The nanobody covered a partly helical patch on an AsnC family transcriptional regulator from Klebsiella pneumoniae. The patch took in a lysine-bearing helix, the proline-containing loop that follows it, and a neighbouring stretch with acidic and polar side chains. All structures and effects described here came from a prediction model rather than from measurement, and real binding may differ.

Target sequence: MGLTSPSTAERVKRLEVRGVIQGYGARVNLAALGYSLQALVRVRPLPGLLQKVDKYIQAMPECIESDKVTGEDCFVMRLVVRDIAQLDTLLDGLAEYAQCNTSVVKSSPVKRRLPPL

Starting nanobody: EVQLVESGGGLVQAGGSLRLSCAASGSISSIKAGGWYRQAPGKQRVVVASIIDDGSAFYSNSVKGRFTISRDNAKNTVYLQMNSLKPEDTAVYYCWLYDSNGNNYWGQGTQVTVSS

A model of the two together, with the target as the first chain:
């Protein structure tokens, strides 16, 4: 028998305990599922509605990521929708609570990836 | 595998009431958000009501004052009480849940039909 090293399972577990690996997931082709449009939406809550907008965004399954950003008490969110009519409906739902600036994504030439380590 | 089971749909006369339930089968992390969407024939699926873990609830304008969303955290269940039903409320109602691990779940839908 040769030298033994920690198993792959042991090495993966150590990274998980250290918090370096935070989870696992599949990379899904959303366009193949009929989600043909994405939008980046800057969301500026109306006065006094910051917390309400934050919670509203959390309750939107079409929002696949959202960040609260500095400088304007603002959110930036990514919406995934089937067509422009669905996008319009979602933005109308937010209009009671916030001003929105919407950019439809033309392409995504850089996929999410790790930075230089 | 986690499945969402909707119940409480059916046929009701205008002005009547129904209570929808949405319960997760299997092991699910605590619910961060949940909601009800509906889809009428030939139309897009649209939000009806949503609720988050602190009890905050949001309603579409077409149902405000008539519908109430609620949750039972111990049972990982979300409810929709629908009062003063109108023919335009006729749709398939879908439950949606979002758990603390970031997973989305959708139900298969329950038919609600409101006769005039």
């Amino acid at each position: 028998m040769g030298l033994t090293s920690p198993s792959t399972a042991e090495r993966v577990k150590r990274l998980e305990v250290r918090g370096v690996i935070q989870g696992y997931g599949a990379r899904v082709n959303l366009a193949a599922l009929g989600y043909s449009l994405q939008a980046l939406v800057r969301v500026r809550p109306l006065p006094g509605l910051l917390q309400k907008v934050d919670k509203y965004i959390q309750a939107m399954p079409e929002c696949i990521e959202s960040d609260k950003v500095t400088g304007e008490d603002c959110f930036v969110m990514r919406l995934v929708v089937r067509d422009i009519a669905q996008l319009d409906t979602l933005l109308d739902g937010l209009a009671e609570y916030a001003q929105c600036n919407t950019s439809v994504v033309k392409s995504s030439p850089v996929k999410r990836r790790l930075p230089p380590l | 595998e986690v499945q969402l089971v909707e119940s409480g749909g059916g046929l009701v006369q205008a002005g009547g009431s129904l209570r929808l339930s949405c319960a997760a089968s299997g092991s699910i992390s605590s619910i961060k958000a949940g909601g009800w969407y509906r889809q009428a024939p030939g139309k897009q699926r649209v939000v009806v009501a949503s609720i988050i873990d602190d009890g905050s609830a949001f309603y579409s304008n077409s149902v405000k004052g008539r519908f109430t969303i609620s949750r039972d955290n111990a049972k990982n269940t979300v409810y929709l009480q629908m009062n003063s039903l109108k023919p335009e409320d006729t749709a398939v109602y879908y439950c949606w849940l979002y758990d603390s691990n970031g997973n989305n779940y959708w139900g298969q839908g329950t038919q609600v039909t409101v006769s005039s």

Residues are numbered sequentially along each chain, without an antibody numbering scheme. In the starting design, the nanobody's CDR2 residues Ile52, Asp54 and Phe58 lay against the target helix running through Lys52, Lys55, Tyr56 and Ala59. Its Tyr37, Trp96 and Trp106 gathered around the target's Pro61. Two framework residues added polar links, Gln44 to target Asp83 and Gln86, and Lys64 to target Glu96. Every mutation was made in the nanobody, and each step was compared with the current lead, initially the starting design.

The first step, Ile52→Tyr in CDR2, was predicted to be harmful. Isoleucine had rested against the target's Lys55 and Ala59, whereas the tyrosine variant could not be placed reliably on the target. A large aromatic ring may not have fitted so close to the helix. The starting design remained the lead.

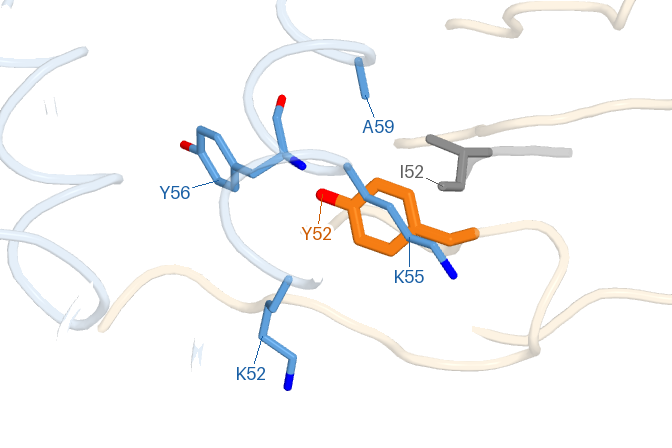
Ile52→Tyr beside target Lys52, Lys55, Tyr56 and Ala59, with the old side chain in gray, the new one in orange and the target's residues in blue. Only one of the repeated predictions is pictured each time, with dashes for its possible hydrogen bonds; the description keeps to bonds found in a majority of the models.

Ala33→Ser in CDR1 was expected to help and was carried forward. Alanine had grazed target Gln58 and Ala59, and serine grazed only Gln58, so the residue's own contacts did not explain the gain. The surrounding interface shifted, however. The nanobody's Ser50 and Phe58 came against Ala59 and its Ile52 against Gln58, while Tyr37 lost target Glu62 and Trp96 lost Ala59. CDR2 may have settled more closely onto the helix.

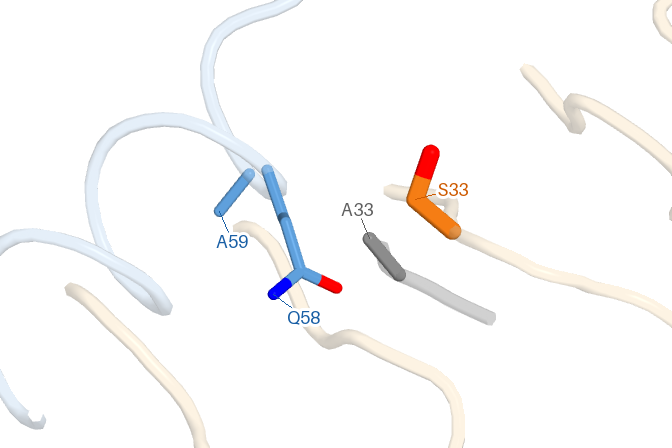
Ala33→Ser with target Gln58 and Ala59.

For Ser50→Phe in CDR2 together with Tyr98→Pro in CDR3, the predicted effect was negative. Ser50 had hydrogen-bonded to the backbone of target Ala59, and Tyr98 to that of Pro61, each also resting against its partner. Neither new side chain could donate such a bond, and proline could also have bent CDR3. The variant had no dependable binding pose and was dropped, with the blame undivided.

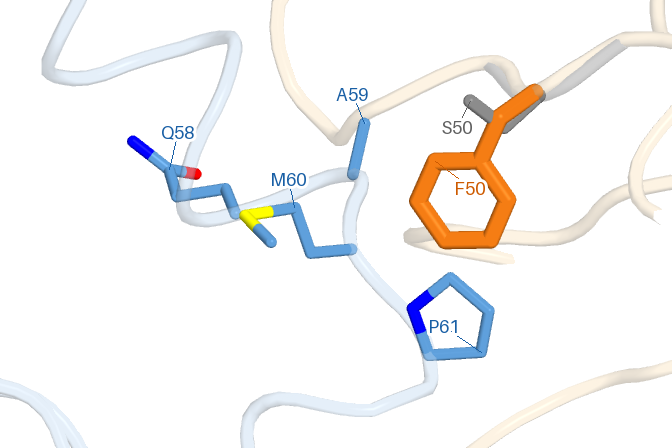
Ser50→Phe, overlaid on the lead's pose, with target Gln58, Ala59, Met60 and Pro61.

The next step combined Ile52→Val with Tyr98→Arg and Gly102→Glu in CDR3, and predicted affinity was higher. Valine kept isoleucine's contacts with target Lys55, Gln58 and Ala59. Arg98 gave up tyrosine's hold on Pro61 and hydrogen-bonded to the backbone of target Gln58 instead, near the end of the helix, where exposed carbonyls tend to suit a positive donor. Position 102 had no lasting contact before or after.

Elsewhere, the nanobody's Asp53 gained a salt bridge to Lys55, Tyr37 recovered its bond to Glu62 and Trp96 returned to Ala59, while Ser50 and Phe58 eased away from that alanine. All three mutations entered the lead, though none could be credited alone.

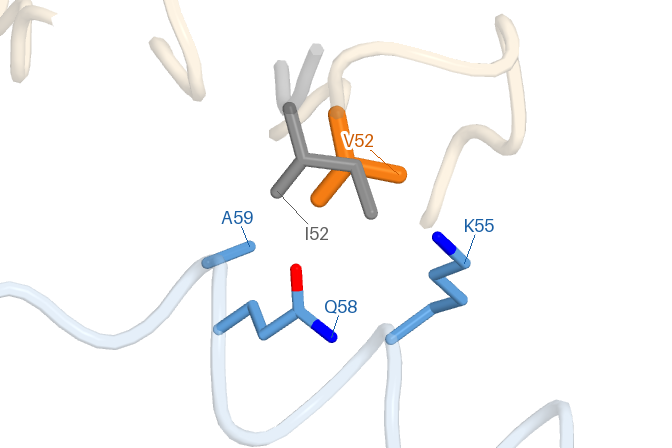
Ile52→Val with target Lys55, Gln58 and Ala59.

Three CDR2 mutations, Ser50→Val, Asp54→Tyr and Ser56→Asn, were together expected to hurt badly. The serines had only brushed target Ala59 and Lys55, respectively, but Asp54 had lain against Lys55 and formed a salt bridge with it. No convincing pose emerged for the variant, which was discarded. Loss of the negative charge was one plausible cause.

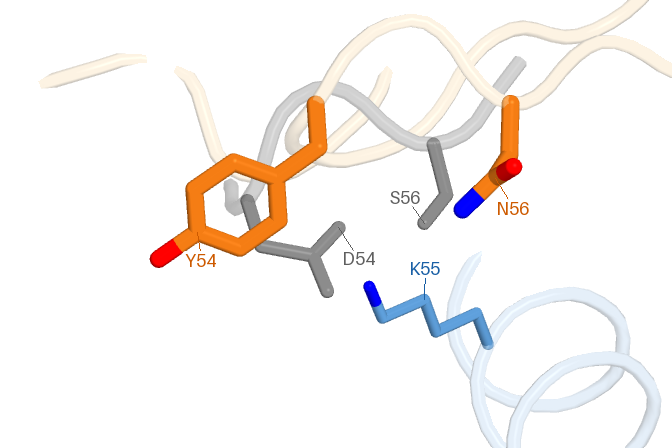
Asp54→Tyr and Ser56→Asn with target Lys55.

With Asp54→Phe alone, predicted affinity was lower, and the lead stayed as it was. Phenylalanine could not replace the salt bridge to target Lys55, and it found no stable contact of its own. This suggested that the position was useful for its charge, which a hydrophobic ring could not make up for.

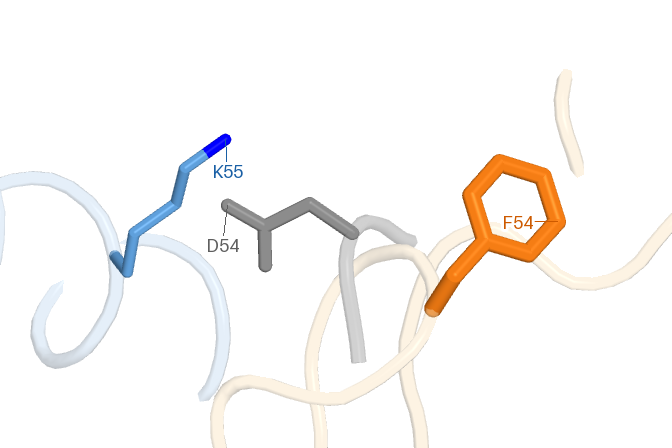
Asp54→Phe with target Lys55.

The paired CDR2 mutations Ser56→Thr and Ala57→Thr were predicted to be helpful and joined the current lead. Ser56 had only skimmed target Lys55, and Ala57 and both threonines stayed without any persistent target contact. The contacts therefore offered no explanation. Threonine favors extended backbone shapes, so it may have steadied the strand leading into the nanobody's Phe58.

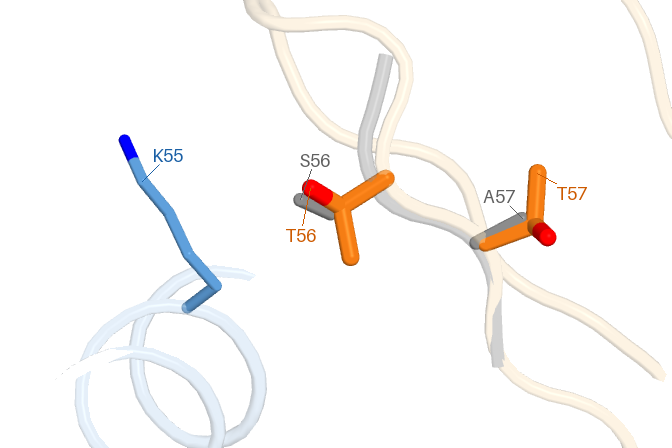
Ser56→Thr and Ala57→Thr with target Lys55.

Ser50→Glu had a strongly negative predicted effect and was not kept. Serine had sat at the edge of contact with target Ala59, and with glutamate the model could not settle on a pose. A longer, charged side chain probably lacked both room and a partner there. The earlier phenylalanine and valine variants were also consistent with a tight space, although they carried other mutations.

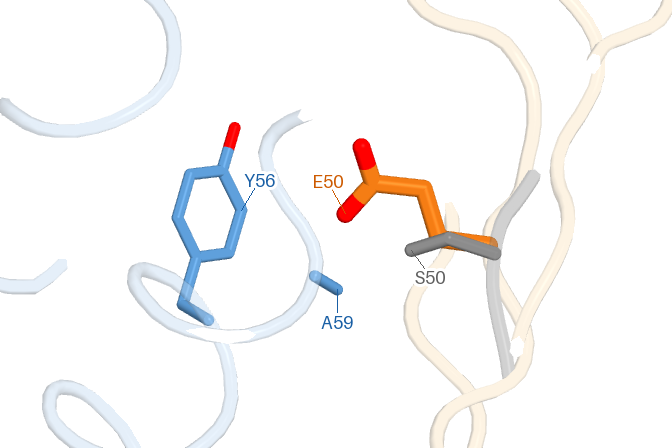
Ser50→Glu with target Tyr56 and Ala59.

When Ser33→Asn was paired with Phe58→Gln, predicted affinity was much lower. In the current lead, Ser33 hydrogen-bonded to the backbone of target Gln58, which asparagine only grazed. The nanobody's Phe58 had spanned target Lys52, Lys55, Tyr56 and Tyr97. Its glutamine replacement kept the contact with Tyr56 and bonded to the Lys55 backbone, but covered less of the surface, and the nanobody's Asp54 no longer lay against Lys55. Either mutation could have contributed, and both were dropped.

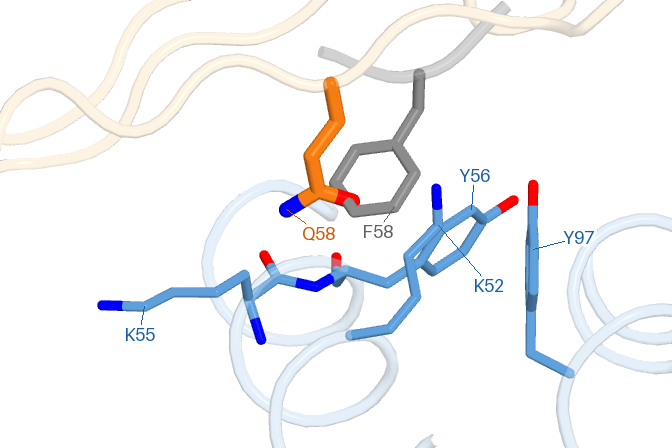
Phe58→Gln with target Lys52, Lys55, Tyr56 and Tyr97.

Phe58→Tyr on its own was predicted to be very harmful. Tyrosine still lay against target Lys52, Lys55 and Tyr56, and it added a hydrogen bond to the Lys52 backbone, but it lost Tyr97. The nanobody's Asp54 also lost its close fit against Lys55, while Gln44 picked up target Ala85. Accommodating the hydroxyl may have displaced the ring at a cost greater than the new bond repaid. Phenylalanine stayed.

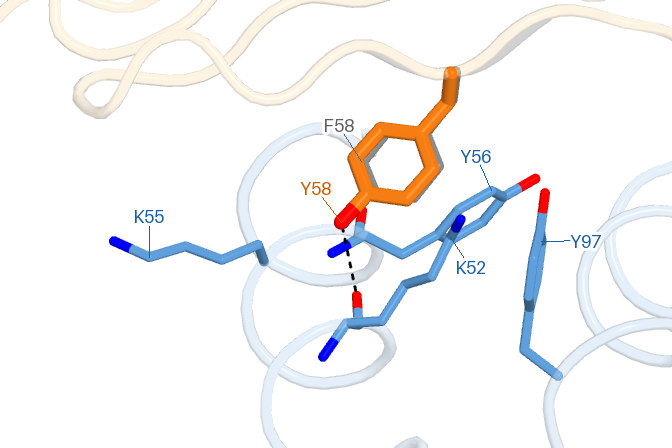
Phe58→Tyr with target Lys52, Lys55, Tyr56 and Tyr97.

For Ser50→Asn, Val52→Lys and Asp53→Asn together, the predicted effect was strongly negative. The step enlarged the residue beside target Ala59, replaced a hydrophobic contact with a positive charge next to target Lys55, and removed a salt bridge to that same lysine. Any of these could explain why no reliable pose was found, and the lead was unchanged.

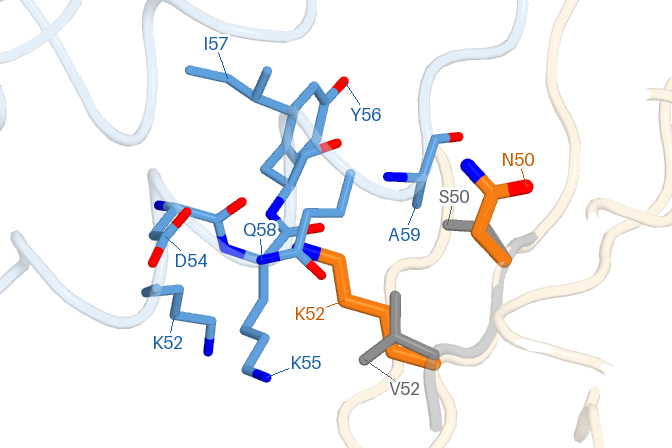
Val52→Lys and Ser50→Asn, overlaid on the lead's pose, with the target stretch from Lys52 to Ala59.

The single mutation Val52→Gln was expected to hurt severely and was set aside. Valine had fitted against target Lys55 and Ala59, while the glutamine variant had no well-defined placement. The alanine's methyl group and the lysine's hydrocarbon stem probably made a poor setting for a longer, polar side chain, even an uncharged one.

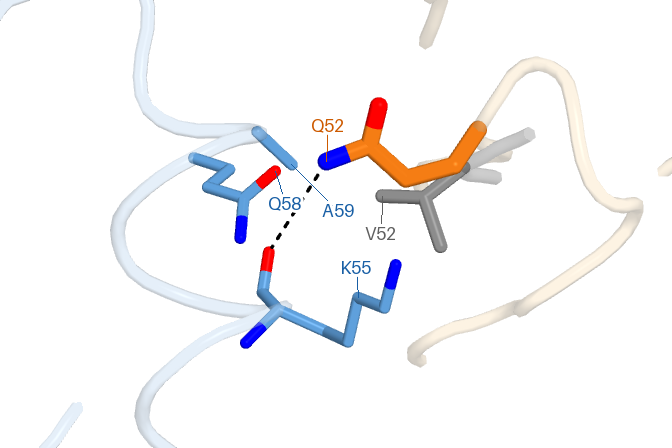
Val52→Gln with target Lys55, Gln58 and Ala59.

Predicted affinity was far lower for the combination of Asp53→Tyr, Phe58→Pro and Arg98→Asn. These replaced the residues that had supplied a salt bridge to target Lys55, the ring lying between the helix and target Tyr97, and a hydrogen bond to the target's Gln58 backbone. The variant yielded no trustworthy pose, so the losses could not be weighed separately, and it was discarded.

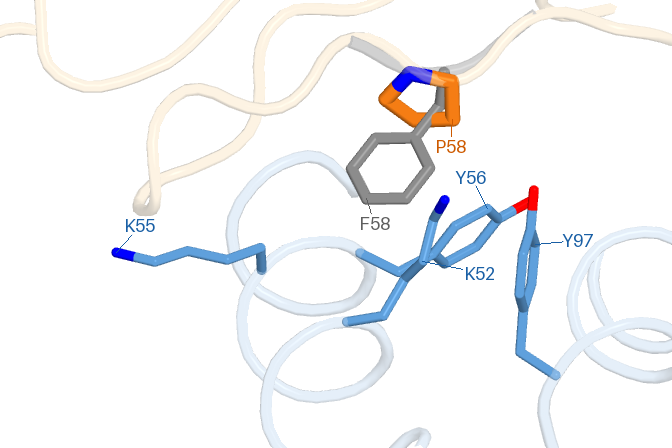
Phe58→Pro, overlaid on the lead's pose, with target Lys52, Lys55, Tyr56 and Tyr97.

Asn104→Val in CDR3 had a positive predicted effect and became part of the current lead. Asparagine had made no consistent contact, whereas valine just reached target Pro61. It may have extended the nonpolar surface that the nanobody's Tyr37, Trp96 and Trp106 presented to the proline, though so light a touch was only a tentative explanation.

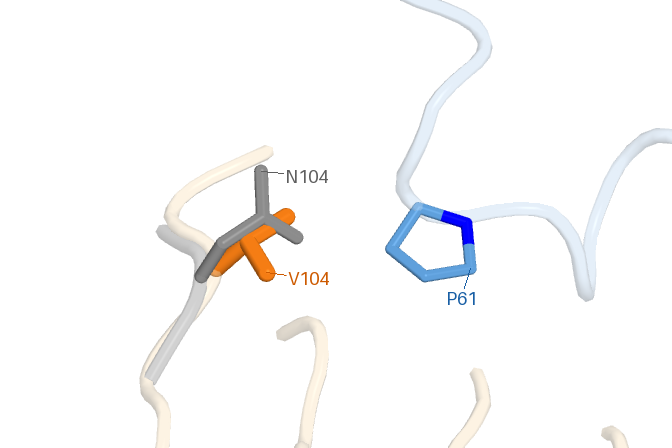
Asn104→Val with target Pro61.

Val52→Ala was expected to hurt, and valine was retained. Valine had contacted target Lys55, Gln58 and Ala59, but alanine reached only Lys55. The nanobody's Ser33 came against Ala59, while Asp54 lost its salt bridge. The smaller side chain seemed to leave the site underfilled.

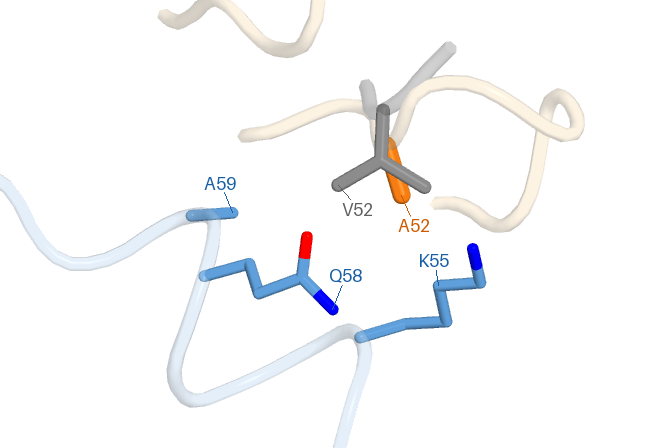
Val52→Ala with target Lys55, Gln58 and Ala59.

Val52→Leu with Thr57→Ala was predicted to be highly harmful and was not adopted. Leucine touched the same three target residues as valine, and position 57 had no lasting contact in either form. Nearby, however, the nanobody's Ser33 lost its backbone hydrogen bond, Asp54 its close fit against Lys55, and Phe58 its contact with Tyr97. Leucine's different shape may have nudged the helix away, or removing the threonine may have loosened CDR2.

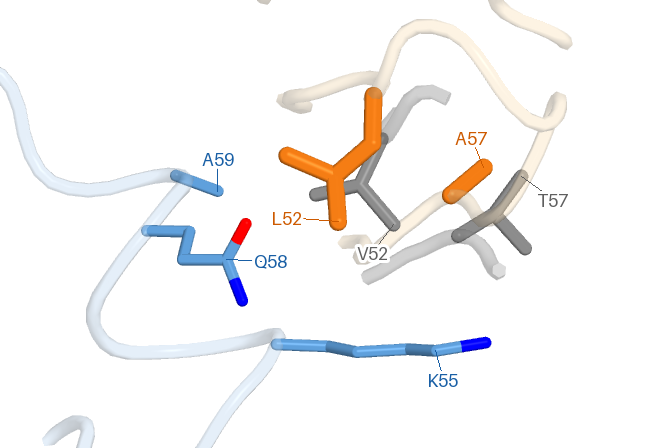
Val52→Leu and Thr57→Ala with target Lys55, Gln58 and Ala59.

The best design was the lead established by Asn104→Val, which also carried Ala33→Ser, Ile52→Val, Ser56→Thr, Ala57→Thr, Tyr98→Arg and Gly102→Glu. Its predicted affinity was much higher than that of the starting design, and its interface was modelled with moderate confidence.

Final nanobody: EVQLVESGGGLVQAGGSLRLSCAASGSISSIKSGGWYRQAPGKQRVVVASIVDDGTTFYSNSVKGRFTISRDNAKNTVYLQMNSLKPEDTAVYYCWLRDSNENVYWGQGTQVTVSS

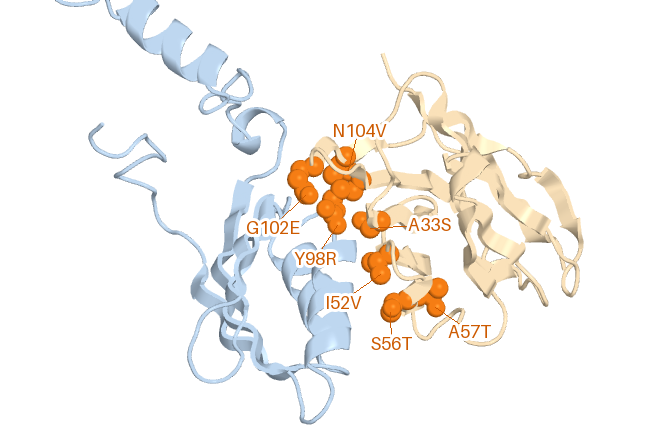
The whole final complex, with the target in pale blue, the nanobody in pale orange and the side chains that differ from the start as orange spheres.

Overall, the predictions favored a close fit of CDR2 to the target helix. At nanobody position 52, that meant a compact, branched hydrophobic residue against target Lys55, Gln58 and Ala59. At position 58, it meant phenylalanine reaching from target Lys52, Lys55 and Tyr56 across to Tyr97. The favored design also paired Asp53 and Asp54 with target Lys55, and offered hydrogen bonds from Ser33 and Arg98 to the target's Gln58 backbone. Around target Pro61 it placed the aromatic Tyr37, Trp96 and Trp106, with Val104 at the edge. Its framework linked Tyr37, Gln44 and Lys64 to target Glu62, Thr89 and Glu96, respectively, although those positions were never varied.

The predictions disfavored a bulky, polar or undersized residue at nanobody position 52, an aromatic in place of Asp54, and even an added hydroxyl on Phe58. Every variant with a side chain larger than serine at position 50 was also predicted to bind less well.